Scientist: The target is the tyrosine-protein phosphatase domain of dual specificity phosphatase 29 from Callorhinchus milii.

Target sequence: HVNEVWPGIYIGDETARDKATLQRLKITHILNSAHGKFNINTGANYYKDMLIHYYGIEAFDSPDFNLSVFFYSAAKFIRAGLNTPKLLVHCAMGRSRSATLVLAYLMIYKNMTVVDAIQEVIQRRCILPNRGFLKQLRTLDIQLAI

Starting minibinder: MKIKKEIFKEIKKEELWKAMSDKHRQLLIDVVDEVLNSLEKLGASDEEKYEVAFALLLIVARRASREAKREYKKKHGIPNN

Colleague: All structures, and every verdict on whether binding rises, falls or holds, are computed rather than measured.

Scientist: Binder R62 sits in helix 4, with no reliably placed contacts. Would you expect R62->S to help engage the target?

Colleague: Yes, it should help greatly, and this becomes the working design. The binder now settles into place, with S62 against target R138. The old arginine probably repelled that positive neighbour.

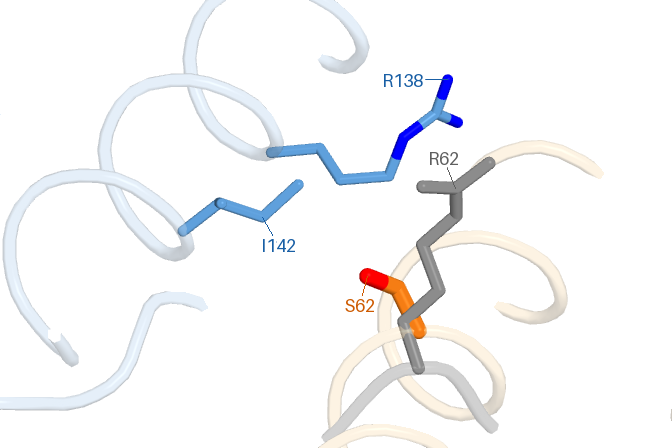
R62->S, with the old side chain gray, the new one orange, and target R138 and I142 blue. Here and below, any dashes link polar atoms that lie close in one sampled model; the description keeps to bonds found in a majority of the models.

Scientist: Binder F8 in helix 1 has no steady contact, while V31 in helix 3 touches target V115. Is F8->L/V31->L a stronger binder than the working design?

Colleague: No, it is predicted to be far weaker, with no reliable placement. Leucine may crowd target V115, or losing phenylalanine may disturb the binder's fold. Neither mutation can be blamed alone.

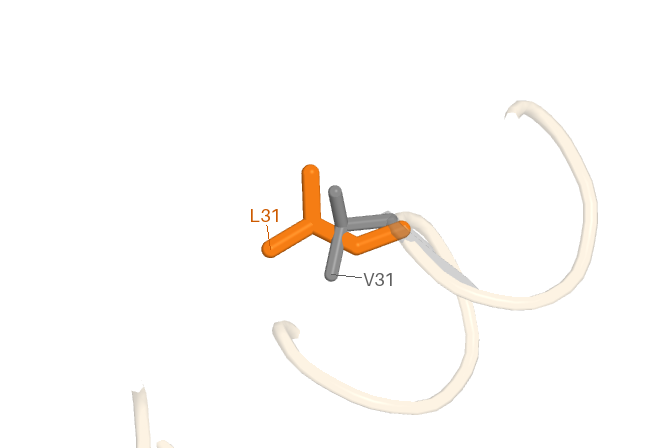
V31->L, with the old binder laid onto the new pose.

Scientist: Binder E34 in helix 3 hydrogen-bonds to target Q119. Would E34->S be a gain or a loss?

Colleague: A predicted loss. Serine touches target I122 but seems too short to keep the hydrogen bond.

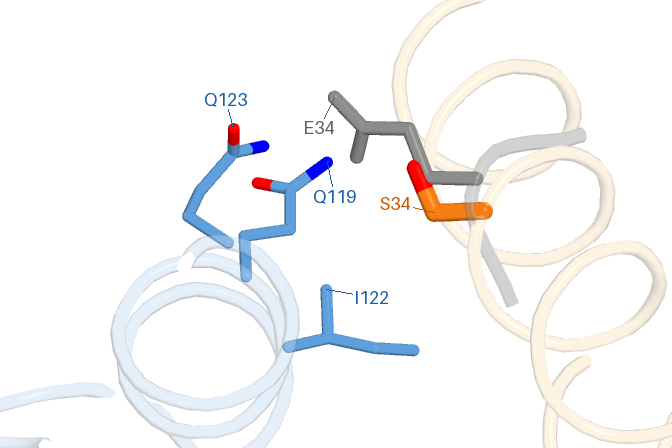
E34->S with target Q119, I122 and Q123.

Scientist: In binder helix 4, A55 touches target L134 and L58 touches target R138. Would you expect A55->E/L58->R to help?

Colleague: Yes, it should, and both join the working design. Those contacts persist, E55 adds target R131, and binder R66 hydrogen-bonds to the backbone of target D141. Longer reach at 55 may contribute, but the two mutations' effects aren't separated.

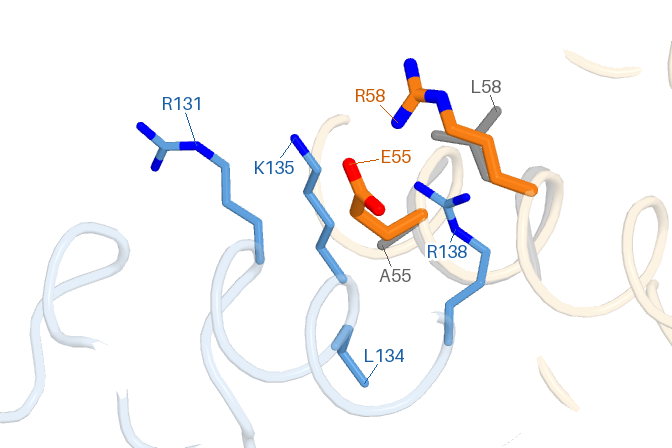
A55->E/L58->R with target R131, L134, K135 and R138.

Scientist: Is E34->R, replacing the glutamate bonded to target Q119, a stronger binder?

Colleague: No, it is predicted to be equivalent, so glutamate stays. Arginine only grazes target Q119, I122 and Q123. Since serine fares worse, length may matter more here than charge or that hydrogen bond.

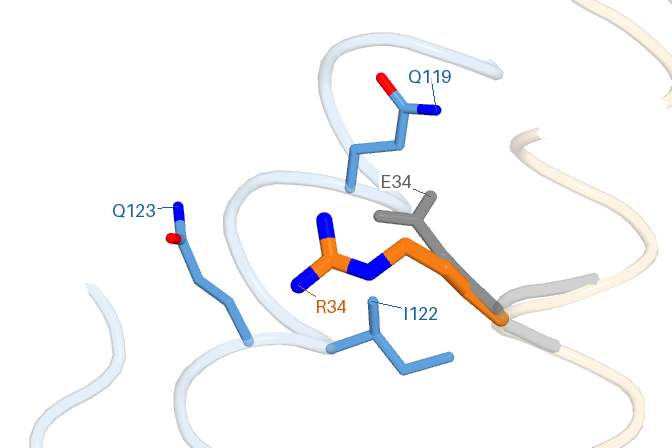
E34->R with target Q119, I122 and Q123.

Scientist: Binder L42 in helix 3 touches target R95, C126 and I127, and I59 in helix 4 touches target V114, L134 and R138. Would L42->M/I59->E be a gain or a loss?

Colleague: A large predicted loss, leaving no dependable binding position. Burying a charge against target V114 and L134 is a plausible cause, though methionine may contribute.

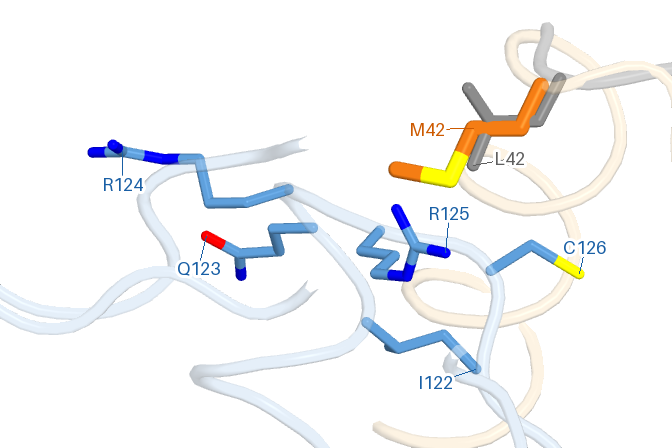
L42->M with target I122 through C126, the old binder laid onto the new pose.

Scientist: Binder L39 in helix 3 rests on target L128. Would you expect L39->A to help?

Colleague: Yes, it should, and it enters the working design. Alanine still touches target L128, now joined by binder V52. Binder V31 reaches target I118, and binder E48 forms a salt bridge with target R95. The smaller side chain probably lets the helices sit more snugly.

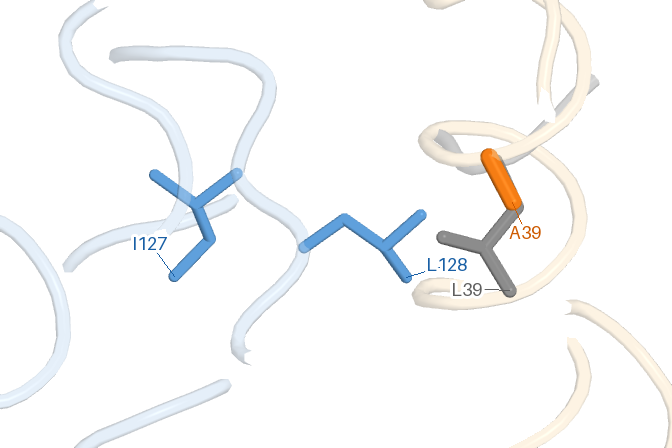
L39->A with target I127 and L128.

Scientist: Binder A44, in a loop, just brushes target L128. Is A44->Y a stronger binder?

Colleague: No, equivalent in the model, so alanine stays. Tyrosine lies against target R95 and L128, but binder E48 loses its salt bridge, perhaps cancelling the benefit.

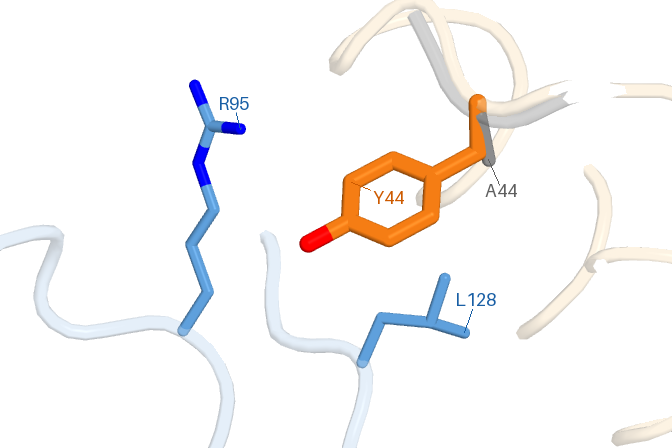
A44->Y with target R95 and L128.

Scientist: Binder S62 touches target R138. Would S62->E be a gain or a loss?

Colleague: Neither, by prediction, and serine remains. Glutamate touches target I142 instead. With both tolerated, the earlier gain probably comes from removing arginine.

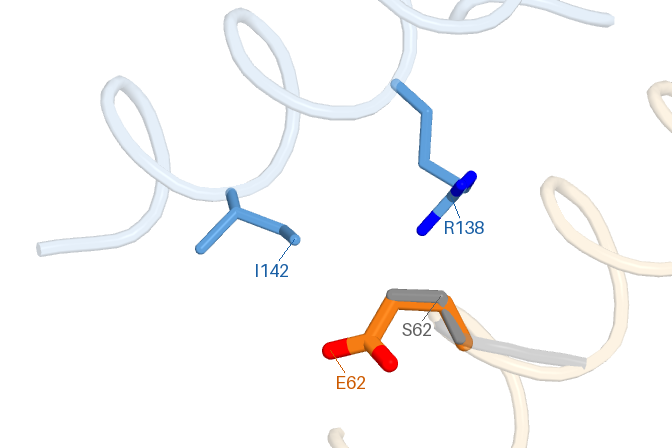
S62->E with target R138 and I142.

Scientist: Binder R63 in helix 4 touches target T113 and forms a salt bridge with target D141. Should R63->Q help?

Colleague: No, predicted engagement seems unaffected, and it isn't kept. Glutamine retains the contact with target T113 without the bridge, suggesting that this charge pair is dispensable.

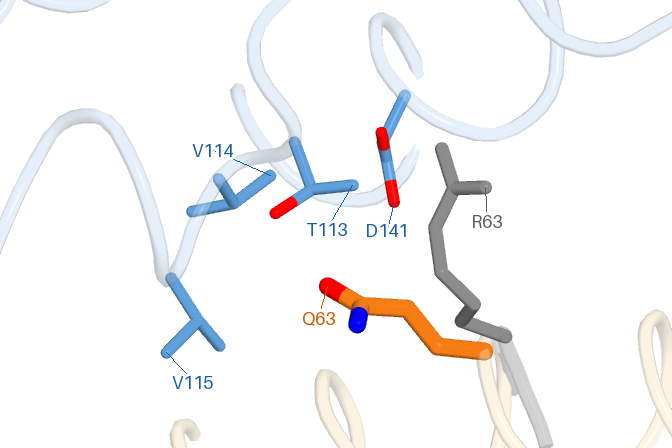
R63->Q with target T113, V114, V115 and D141.

Scientist: Binder I59 sits against target V114, L134 and R138. Is I59->F a stronger binder?

Colleague: No, it is expected to be equivalent, so isoleucine stays. Phenylalanine meets target V114, L137, R138 and D141, while binder L56 picks up target L134. This patch apparently accepts either hydrophobic shape.

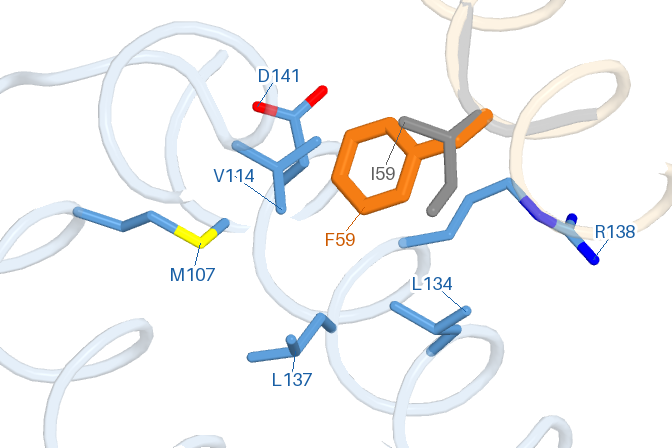
I59->F with target V114, L134, L137, R138 and D141.

Scientist: Binder S38 in helix 3 touches target I122 and C126 and hydrogen-bonds to the backbone of target I127. Would S38->W be a gain or a loss?

Colleague: A predicted loss. Tryptophan keeps both packing partners but loses the bond, and binder V31, V35 and K41 each lose a contact. A small hydroxyl side chain probably fits this target loop where a large ring crowds it.

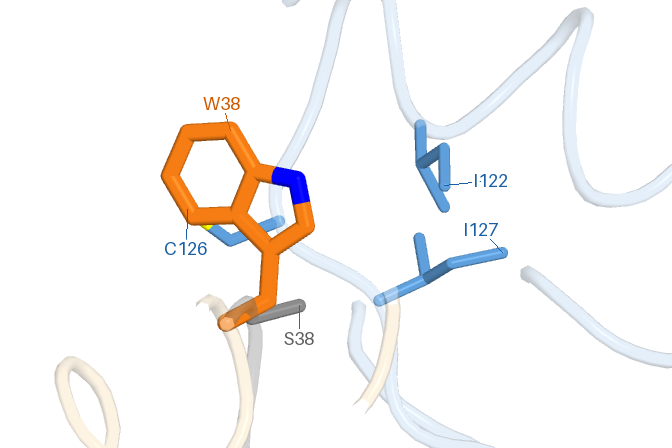
S38->W with target I122, C126 and I127.

Scientist: Binder V35 in helix 3 leans on target I122. Would you expect V35->W to help?

Colleague: No, it should hinder engagement. Tryptophan reaches target I118, L128, P129 and L134, but the contacts gained with L39->A disappear. Its bulk may undo that close fit.

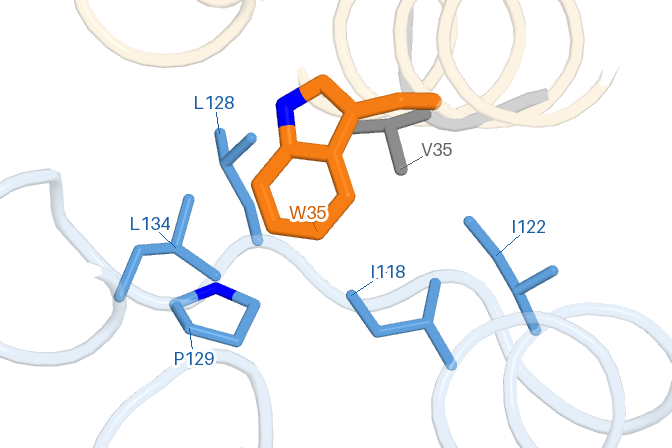
V35->W with target I118, I122, L128, P129 and L134.

Scientist: Returning to binder A44, which skims target L128, is A44->W a stronger binder?

Colleague: No, it is predicted to be weaker. Tryptophan rests on target L128, but binder E34, V35 and S38 lose contacts with target Q119, I122 and C126, respectively. This ring, larger than the tolerated tyrosine, may displace helix 3.

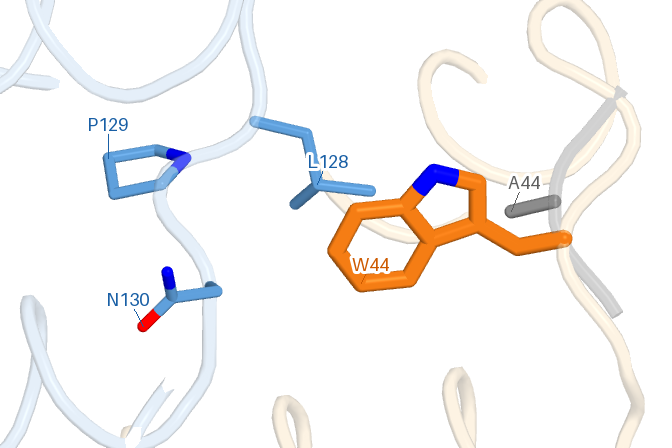
A44->W with target L128, P129 and N130.

Scientist: Binder R66 in helix 4 touches target I142 and forms a salt bridge with target D141. Would R66->M be a gain or a loss?

Colleague: Neither is predicted, so arginine remains. Methionine lies against target I142 and A145, and that hydrophobic contact may make up for the bridge.

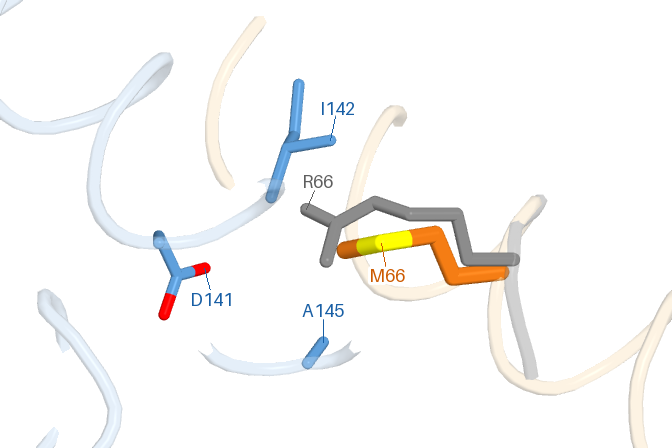
R66->M with target D141, I142 and A145.

Scientist: Binder R70 in helix 4 scarcely reaches target A145. Would you expect R70->N to help?

Colleague: No, engagement should be unaffected, and it isn't adopted. Asparagine makes no lasting contact, so this edge position probably contributes little.

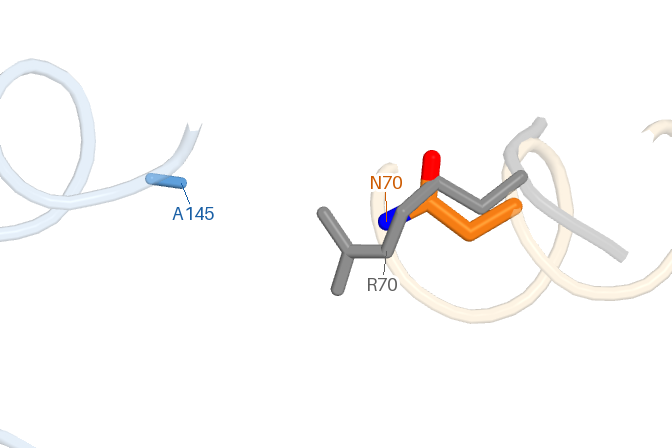
R70->N with target A145.

Scientist: Binder E55 touches target L134, while binder R63 touches target T113 and pairs with target D141. Is E55->Q/R63->H a stronger binder?

Colleague: No, computed binding is equivalent, and neither is kept. Q55 touches target R131 and L134 and hydrogen-bonds to target R138. H63 keeps target T113 and hydrogen-bonds to target D141. Hydrogen bonds can apparently stand in for the charges.

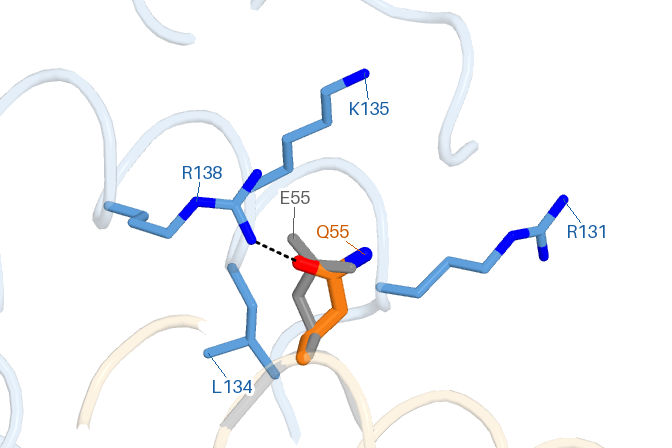
E55->Q with target R131, L134, K135 and R138.

Scientist: Binder V52 in helix 4 meets target L128 and L134. Would V52->L be a gain or a loss?

Colleague: Neither in the model, so valine stays. Leucine keeps both and adds target N130, but binder V35 and A39 lose contacts. Packing seems merely redistributed.

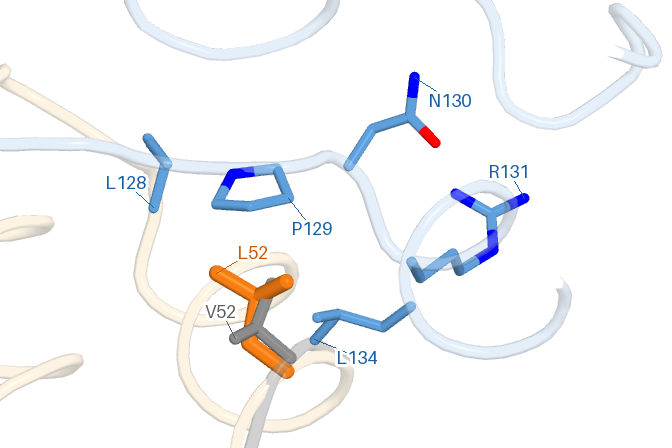
V52->L with target L128, N130 and L134.

Scientist: Would you expect E55->W, replacing the glutamate against target L134, to help?

Colleague: No, predicted engagement is about the same, and glutamate remains. Tryptophan spreads across target R131, L134, K135 and R138, while binder R58 and S62 stop packing against target R138, possibly an even trade.

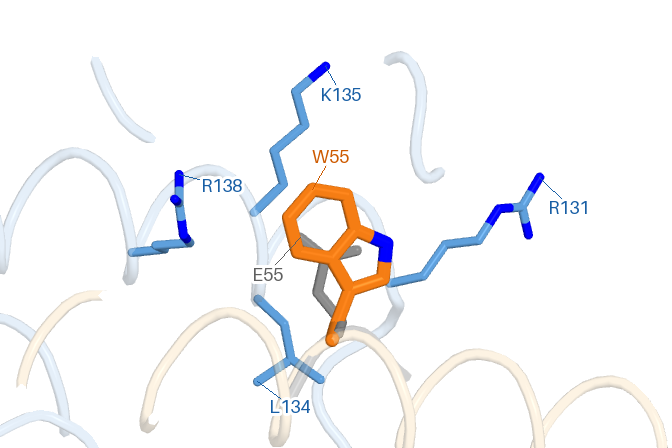
E55->W with target R131, L134, K135 and R138.

Scientist: Which design is best overall?

Colleague: The working design with L39->A/A55->E/L58->R/R62->S. It has a confidently modelled interface and is predicted to bind far better than the start.

Its sequence: MKIKKEIFKEIKKEELWKAMSDKHRQLLIDVVDEVLNSAEKLGASDEEKYEVAFELLRIVASRASREAKREYKKKHGIPNN

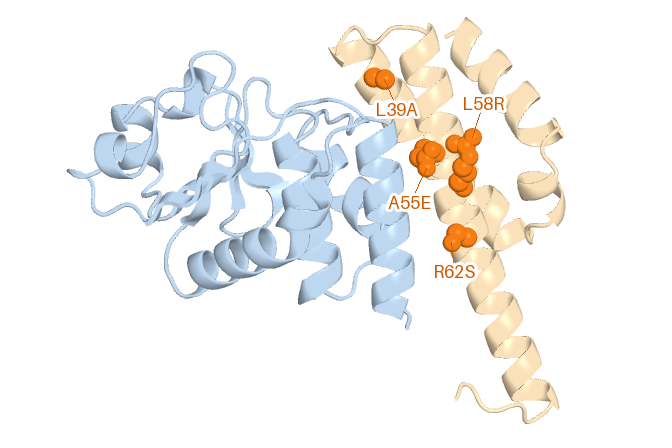
The final complex, with the target pale blue, the binder pale orange and side chains that differ from the start as orange spheres.

Scientist: What does this target want from a binder?

Colleague: The predictions favor helices 3 and 4 fitting closely over a hydrophobic surface with charged edges. On binder helix 3, they favor compact residues: V31 against target V115 and I118, V35 against target I122, S38 bonded to the backbone of target I127, and A39 against target L128. Binder L42 also covers that target loop.

On binder helix 4, they favor hydrophobic residues at 52, valine or leucine, and at 59, isoleucine or phenylalanine, around target L134. Binder E55 and R58 help as a pair, though 55 accepts other long side chains. Serine or glutamate suits binder position 62, and a long polar residue suits 34. The salt bridges from binder E48, R63 and R66 appear replaceable.

The predictions argue against binder arginine at 62, beside target R138, serine at 34, and tryptophan at 35, 38 or 44. They strongly disfavor F8->L/V31->L and L42->M/I59->E as pairs. Throughout, they favor a close fit over added bulk.